The target is damage-inducible protein DinB from Gammaproteobacteria.

Target sequence: MLAALFEFKAKSNREILSDLAKSGLDASHPDGLTAIRTMNHTHVVDQIFRAHLTGTTHRYAAANTPETPALADLATHISELDAWYIEYAASLTAAQLQEQIVFTFTDGKPGRMSREEMLLHVITHGAYHRGAVGLILFRQGTTPPAETFTRYLHEAEPARRQ

Starting nanobody, numbered sequentially along the chain: QVQLQESGGGLVQAGGSLRLSCAASGSISSDDIMGWYRQAPGKQRELVAVIVNKNTAYADSVKGRFTISRDNAKNTVYLQMDSLRPEDTAVYYCNALRLGWSILEYWGQGTQVTVSS

Modelled complex:
Amino acid sequence: MLAALFEFKAKSNREILSDLAKSGLDASHPDGLTAIRTMNHTHVVDQIFRAHLTGTTHRYAAANTPETPALADLATHISELDAWYIEYAASLTAAQLQEQIVFTFTDGKPGRMSREEMLLHVITHGAYHRGAVGLILFRQGTTPPAETFTRYLHEAEPARRQ
Amino acid sequence: QVQLQESGGGLVQAGGSLRLSCAASGSISSDDIMGWYRQAPGKQRELVAVIVNKNTAYADSVKGRFTISRDNAKNTVYLQMDSLRPEDTAVYYCNALRLGWSILEYWGQGTQVTVSS
């Protein structure tokens, strides 16, 4: 289930970033700047959680960066990290999913969560913010990508939907 | 818990200038997206300019004429409006957008700008 959710997350990210690029909204437009920084925020959080999940360190003092990346660079980095999460989620045993990890939030407060809980956060947090970017696209006259996991599963696993 | 207080609106002749100020109370980060919207009579509110950290962006209708800036020490955002036109007549609203676990949005009360021909 988690591997399928991360495949869907990767597909959803590709689609919304592609539509953002095609919209002509770049960082010189107020809506473009907002959309890019929203997606960058999710990328920063995903990198933070990768560090927690793997027991490595990260350098972020906040949940975004001072600089706003170029959209093409951000899309490339998100795609690479999404691929990592797909492979990571597919590699975990049931025991590893339930293993508790202790970490520190960016505000310095202690955290303790299972791998599964952390991975579900990465999925749900991404979906929440893609929704905000979708609304920006909609107001600019672009139909945002459909983000419908049930339809994705019907397309990806047709034999299971009989 | 953020409150925004706008000032600097008024009546000005076409070609003139005004500087709007937006003083923020409470905890504001340089990562918060600060912005100005405007609403002309009978029109929808439109986004005019935003600033976040070192980045600024402007609507096409005001590029080259308006400048957004920020004084972090004073927790204040400014909109310098030059070469004003009658179509710039609107209520101008300060806005703060915080992107985190949830999206938090704060609005000022608005300040009237009237540009006479």
């Amino acid at each position: 289930m988690l591997a399928a959710l991360f495949e869907f997350k990767a597909k959803s990210n590709r689609e919304i970033l592609s539509d953002l690029a095609k919209s002509g909204l770049d960082a010189s437009h107020p809506d473009g700047l907002t959309a890019i920084r929203t997606m960058n925020h999710t990328h920063v959080v995903d990198q933070i959680f990768r560090a927690h999940l793997t027991g490595t360190t990260h350098r972020y003092a906040a949940a975004n960066t001072p600089e706003t990346p170029a959209l093409a660079d951000l899309a490339t980095h998100i795609s690479e990290l999404d691929a990592w999460y797909i492979e990571y989620a597919a590699s975990l045993t049931a025991a590893q999913l339930q293993e508790q990890i202790v970490f520190t939030f960016t505000d310095g407060k202690p955290g303790r969560m299972s791998r599964e809980e952390m991975l579900l956060h990465v999925i749900t947090h991404g979906a929440y913010h893609r929704g905000a970017v979708g609304l920006i696209l909609f107001r600019q006259g672009t139909t945002p990508p459909a983000e419908t996991f049930t339809r994705y599963l019907h397309e990806a696993e047709p034999a299971r939907r009989q | 818990q953020v409150q925004l207080q706008e000032s600097g609106g008024g009546l000005v002749q076409a070609g003139g200038s005004l500087r709007l100020s937006c003083a923020a109370s409470g905890s504001i980060s340089s990562d918060d997206i600060m912005g100005w919207y405007r609403q002309a009579p009978g029109k929808q509110r439109e986004l005019v300019a935003v600033i976040v950290n070192k980045n600024t962006a402007y609507a096409d209708s005001v590029k080259g004429r308006f400048t957004i800036s920020r004084d972090n020490a004073k927790n204040t955002v400014y909109l310098q409006m030059d070469s004003l036109r009658p179509e710039d007549t609107a209520v101008y609203y300060c806005n703060a957008l915080r992107l985190g676990w949830s999206i938090l949005e704060y609005w000022g009360q608005g300040t009237q700008v009237t540009v006479s021909s």

Every structure and outcome here is a computed prediction, not a measurement.

## Variant 1: V52T

Does V52T make the starting nanobody a better or a worse binder?

Result: A worse binder, by prediction. In CDR2, V52 rests against target L33 and R37. Threonine keeps both contacts, and binder K54 gains contact with target P66 and E67, but a hydroxyl probably suits the leucine's surroundings less than a methyl does. The starting design remains the reference, the best design so far, on which each variant is built and judged.

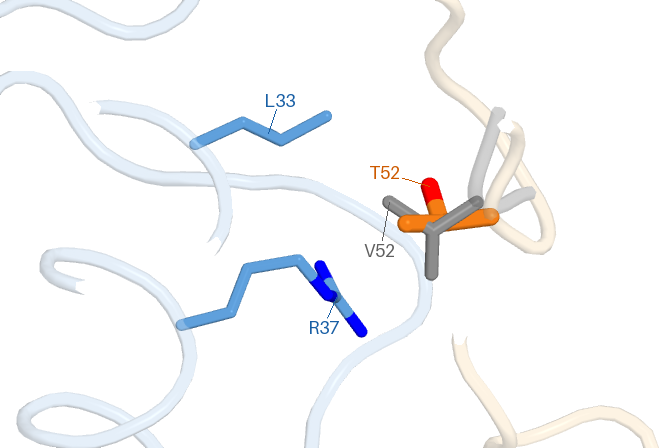
V52T beside target L33 and R37, with the old side chain gray, the new one orange and target residues blue. Each close-up shows one of several predicted models, with close polar atoms joined by dashes; the description keeps to bonds found in a majority of the models.

## Variant 2: G100N

Is G100N expected to increase affinity?

Result: No, little change is expected. This CDR3 position hydrogen bonds to target H41 and H129 through its backbone, and asparagine preserves both bonds. The reference keeps glycine.

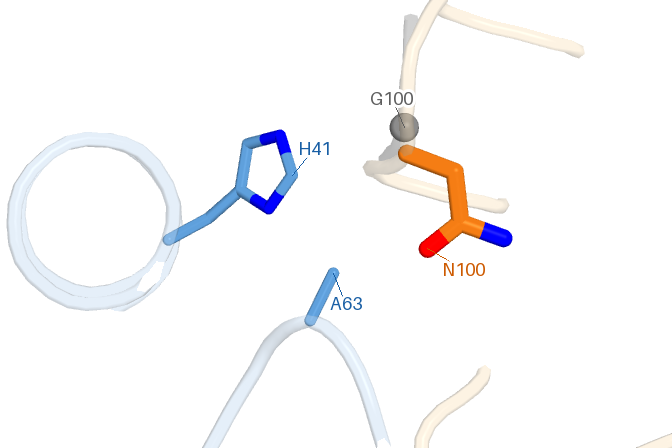
G100N with target H41 and A63.

## Variant 3: N53M+A57M

Is N53M+A57M a gain or a loss for binding?

Result: A large predicted loss. In the reference's CDR2, N53 hydrogen bonds to the backbone of target P66, while A57 nestles among target S28, H29, P30 and L33. The variant cannot be placed reliably on the target, so its contacts are unknown. Methionine may be too long for alanine's space, though either edit could be responsible.

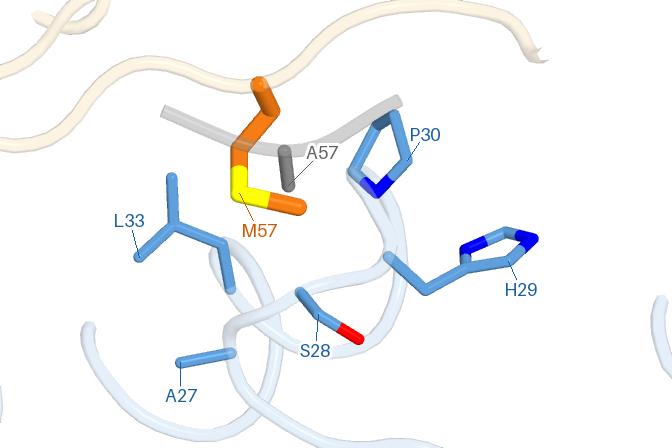
A57M with target A27, S28, H29, P30 and L33.

## Variant 4: A59V+S102G

Does A59V+S102G gain or lose affinity?

Result: It gains predicted affinity. In CDR2, valine settles against target P30, which alanine only grazed. In CDR3, position 102 remains marginal, brushing target Y128 and now H129, but binder G100 adds a backbone hydrogen bond to target H125. Fuller nonpolar contact or a more pliable loop could explain the gain. Both edits enter the reference.

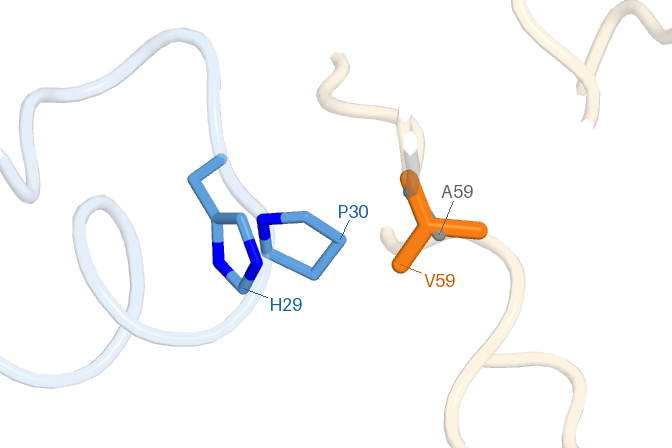
A59V with target H29 and P30.

## Variant 5: N53D+I103N

What does N53D+I103N do to affinity?

Result: Predicted affinity holds steady. Binder D53 still touches target P66 but loses the hydrogen bond, as expected when a carboxylate replaces a donor amide. In CDR3, N103 keeps its contacts with target Y128 and trades packing against H129 for a hydrogen bond. Binder D31 loses its salt bridge to target R37. These changes may offset one another, and neither edit is kept.

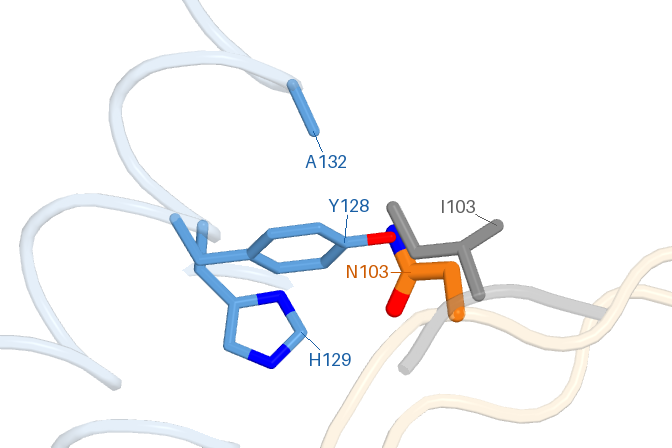
I103N with target Y128, H129 and A132.

## Variant 6: G100I

Does G100I make a better or a worse binder?

Result: Neither; it is modelled as comparable. Backbone hydrogen bonds to target H41, H125 and H129 give way to a glancing contact with H41, and binder W101 leaves target H121. The contacts do not explain why this costs so little. Glycine stays.

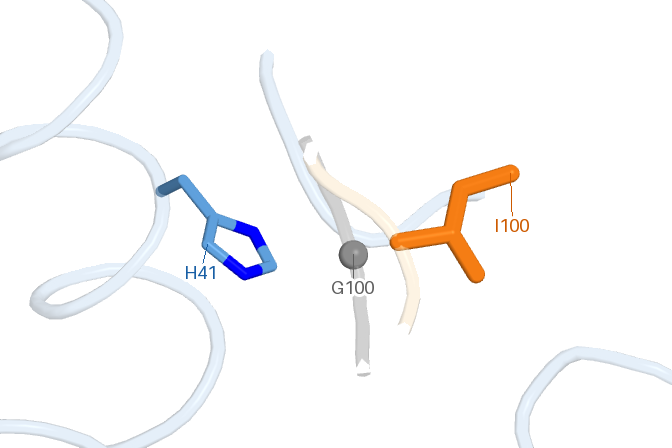
G100I with target H41.

## Variant 7: A57Q+Y58D

Should A57Q+Y58D be expected to increase affinity?

Result: No, a large decrease is expected. The nanobody docks differently, with Q57 against target P66 and E67 instead of the patch around P30. Binder Y58 had a backbone hydrogen bond to target S28, whereas D58 finds no lasting partner. Crowding at position 57 is plausible, but its effect cannot be separated from that of Y58D.

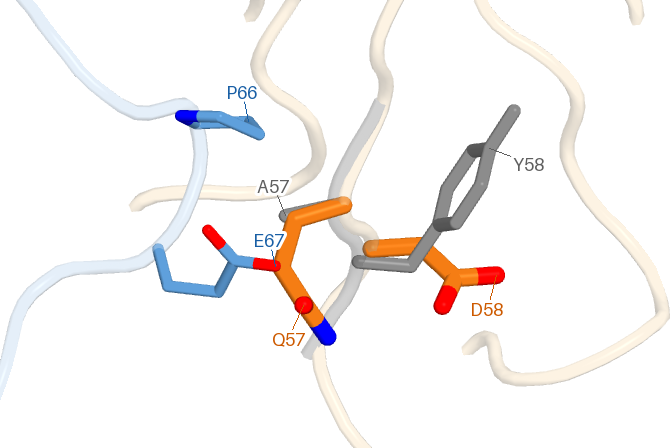
A57Q+Y58D with target P66 and E67, the old binder laid onto the new pose.

## Variant 8: L99E

Would you call L99E a gain or a loss?

Result: A large loss in predicted binding. In CDR3, L99 lies against target T38 and H41; glutamate makes no stable contact, and the nanobody shifts. Binder D31 loses its salt bridge to target R37, binder I33 leaves target T34, and binder G100 loses its bond to target H41. A charge is probably costly to bury where leucine sits.

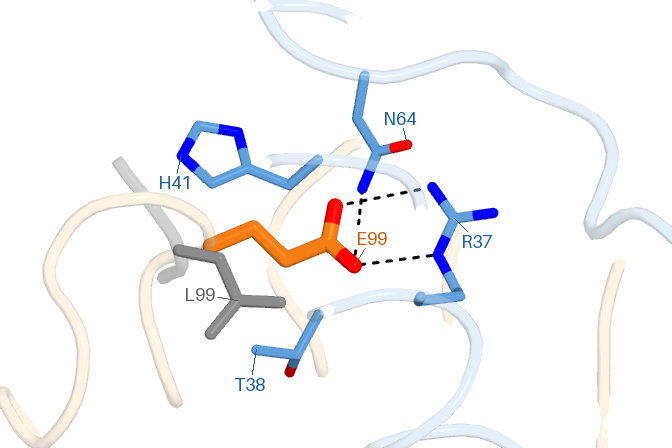
L99E with target R37, T38, H41 and N64.

## Variant 9: N53Y+V59F

Is affinity gained or lost with N53Y+V59F?

Result: Neither; computed affinity is about the same. Binder Y53 gives up the hydrogen bond to target P66 but lies against both T65 and P66. Binder F59, despite its size, only skims target P30. Broader contact at one site may balance less at the other. The reference is unchanged.

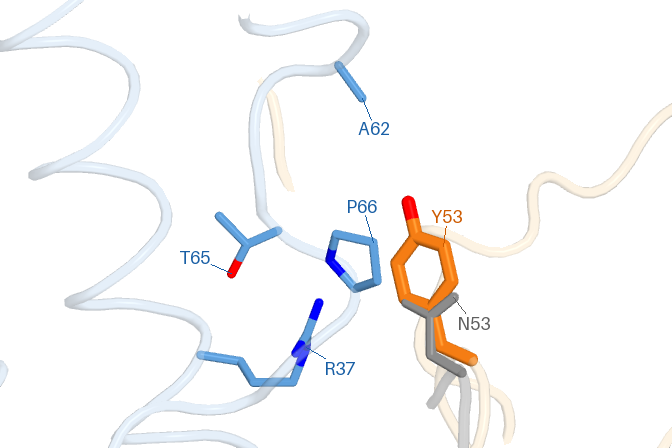
N53Y with target R37, A62, T65 and P66.

## Variant 10: N55Q

How does N55Q affect affinity?

Result: Nothing meaningful changes in the prediction. The longer CDR2 amide still touches target L33 and hydrogen bonds to T68, but loses a bond to the P66 backbone. Binder I33 gains contact with target R37. The extra length seems tolerated, and the edit is not kept.

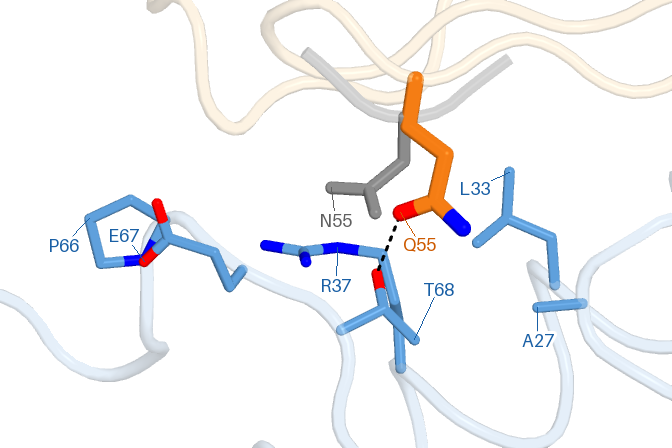
N55Q with nearby target residues, including L33, P66 and T68.

## Variant 11: L99Y+G102K

Is the binder better or worse with L99Y+G102K?

Result: Far worse, by prediction. Binder Y99 hydrogen bonds to target T38 and reaches H129, but no longer rests on H41, while binder K102 merely grazes target Y128. Binder G100 loses its bonds to target H41 and H125, and the salt bridge to target R37 disappears. The bulky ring, the loss of glycine's flexibility, or both may distort CDR3.

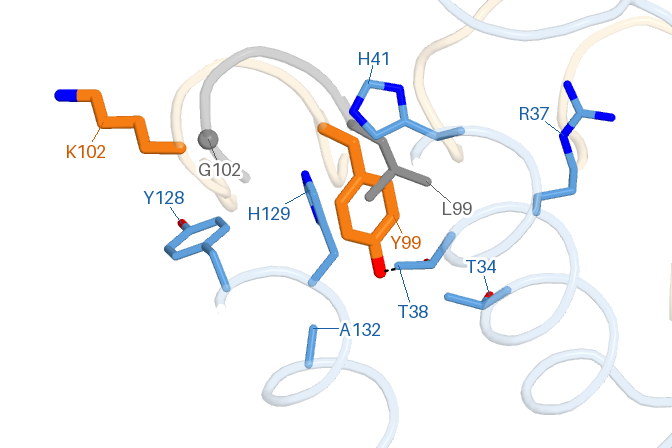
L99Y+G102K with nearby target residues, including T38, H41, Y128 and H129.

## Variant 12: G100T

Is an increase in affinity expected from G100T?

Result: Yes, an increase is expected. Threonine keeps the backbone hydrogen bonds to target H41, H125 and H129, while binder N55 loses its bond to target P66, so the contacts alone do not explain the gain. Threonine may steady the loop in a suitable shape in a way that asparagine and isoleucine do not. T100 joins the reference.

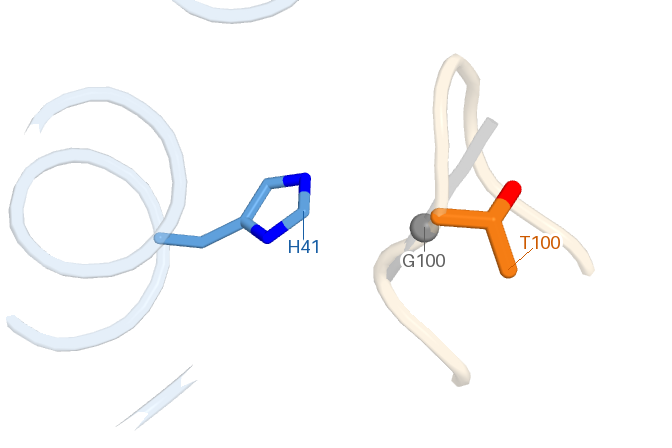
G100T with target H41.

## Variant 13: N55A

Does N55A amount to a gain or a loss?

Result: Seemingly a wash for predicted binding. Alanine retains contact with target L33 but cannot hydrogen bond to T68. That bond appears to add little, perhaps because water can replace it. The reference keeps N55.

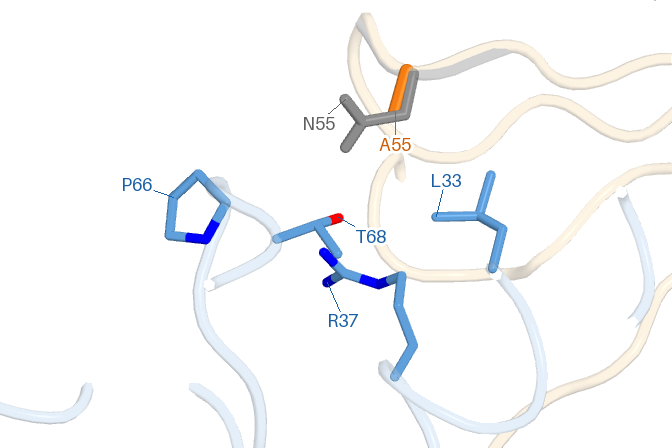
N55A with target L33, R37, P66 and T68.

## Variant 14: I103L

Does the I103L variant gain or lose affinity?

Result: Neither; modelled affinity is essentially unchanged. Leucine covers target Y128 and H129 as isoleucine does, and adds a backbone hydrogen bond to Y128 without evident benefit. Either isomer seems to suit these rings, and I103 stays.

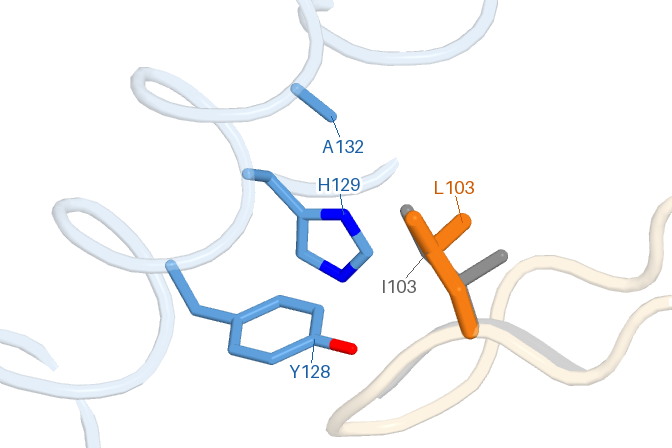
I103L with target Y128, H129 and A132.

## Variant 15: L99V

What does L99V do to affinity?

Result: It lowers predicted affinity. Valine still meets target T38 and H41, but being shorter, it probably fills the space less well. Elsewhere, the hydrogen bond to the backbone of target P66 passes from binder N53 to N55. Nonpolar character alone appears insufficient at position 99.

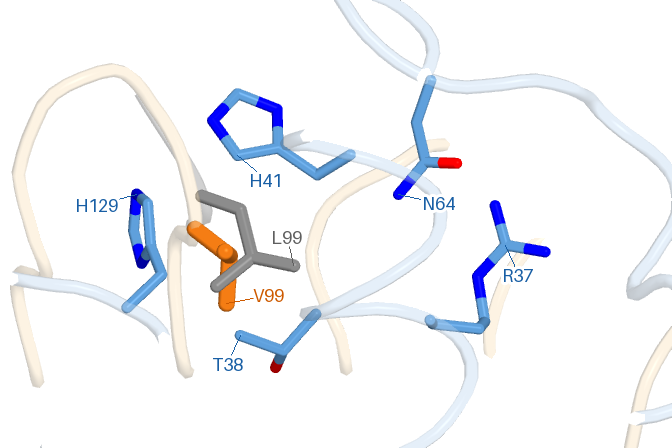
L99V with target R37, T38, H41, N64 and H129.

## Variant 16: Y58R+L99F

Does Y58R+L99F yield a better or a worse binder?

Result: A far worse one, as modelled. Binder position 58 only brushes target S28 and P30, before and after, and binder F99 keeps leucine's partners, target T38 and H41. However, binder T100 loses its bonds to target H125 and H129, and binder D31 exchanges its salt bridge with target R37 for a backbone hydrogen bond. The ring may displace CDR3, although the arginine could also contribute.

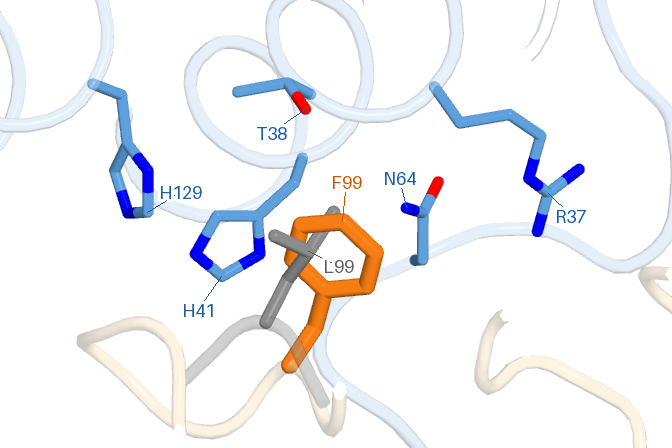
L99F with target R37, T38, H41, N64 and H129.

## Variant 17: A57S

Would you expect A57S to increase affinity?

Result: No, a decrease is expected. Serine contacts the same target residues as alanine: S28, H29, P30 and L33. Its hydroxyl probably crowds this snug, partly nonpolar site, or sheds water without a compensating bond.

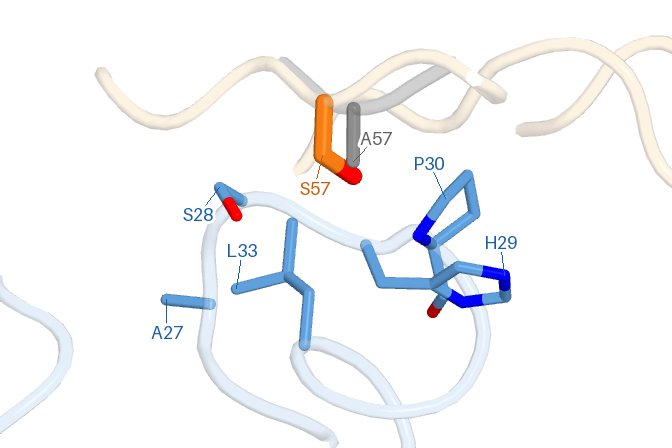
A57S with target A27, S28, H29, P30 and L33.

## Variant 18: V59A+T100D

Is V59A+T100D a gain or a loss for binding?

Result: A predicted loss. Binder A59 scarcely reaches target P30. Binder D100 loses the backbone bonds to the target histidines and only grazes H41 and A63. The salt bridge to target R37 also goes, and the bond to target P66 moves from binder N53 to N55. Reduced packing, the new charge, or both could be responsible.

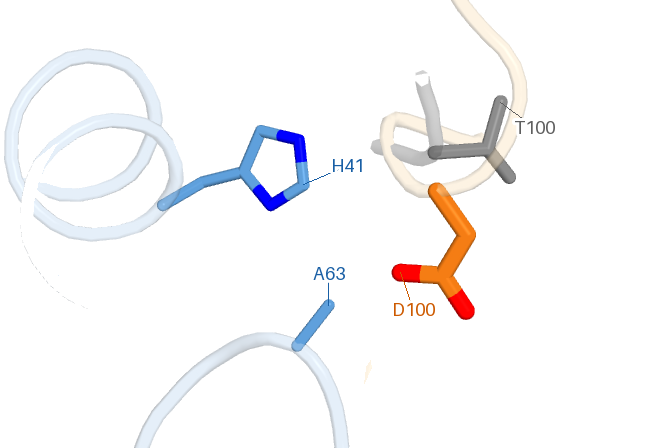
T100D with target H41 and A63.

## What the predictions favor

The best design overall carries A59V+T100+G102 in place of the starting residues, through the edits A59V+G100T+S102G. It is predicted to bind better than the start, with moderate confidence in its modelled interface.

Final sequence: QVQLQESGGGLVQAGGSLRLSCAASGSISSDDIMGWYRQAPGKQRELVAVIVNKNTAYVDSVKGRFTISRDNAKNTVYLQMDSLRPEDTAVYYCNALRLTWGILEYWGQGTQVTVSS

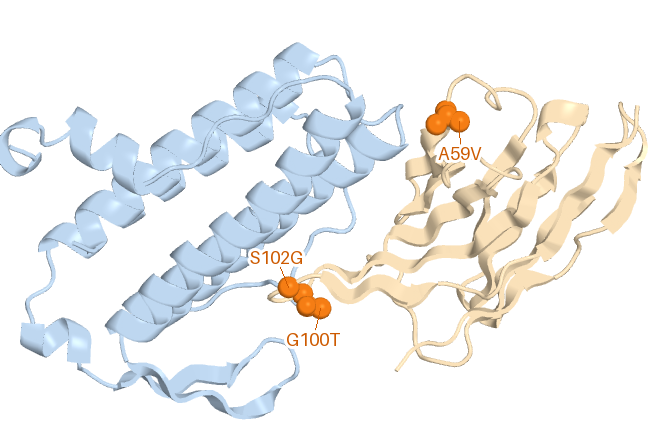
The final complex, with the target pale blue, the binder pale orange and side chains that differ from the start as orange spheres.

Around target P30, L33 and T34, the predictions favor compact nonpolar side chains, supplied by binder I33, L47, V50, V52, A57 and V59. Even a hydroxyl at 52 or 57 is disfavored, and both variants with long side chains at 57 fare far worse. V59 is favored together with G102, though their separate contributions are unknown.

In CDR3, the predictions favor leucine at 99 against target T38 and H41, and threonine at 100, whose backbone bonds to target H41, H125 and H129. Isoleucine or leucine at 103 covers target Y128 and H129. Binder N53 and N55 seem more forgiving, and binder D31's salt bridge to target R37 is lost in several poorer variants but also in a comparable one.

The predictions argue for avoiding added polarity at 52 and 57, bulk at 57, and a negative charge or shorter side chain at 99. Aromatic rings at 99 also look risky, though they appear only alongside other edits.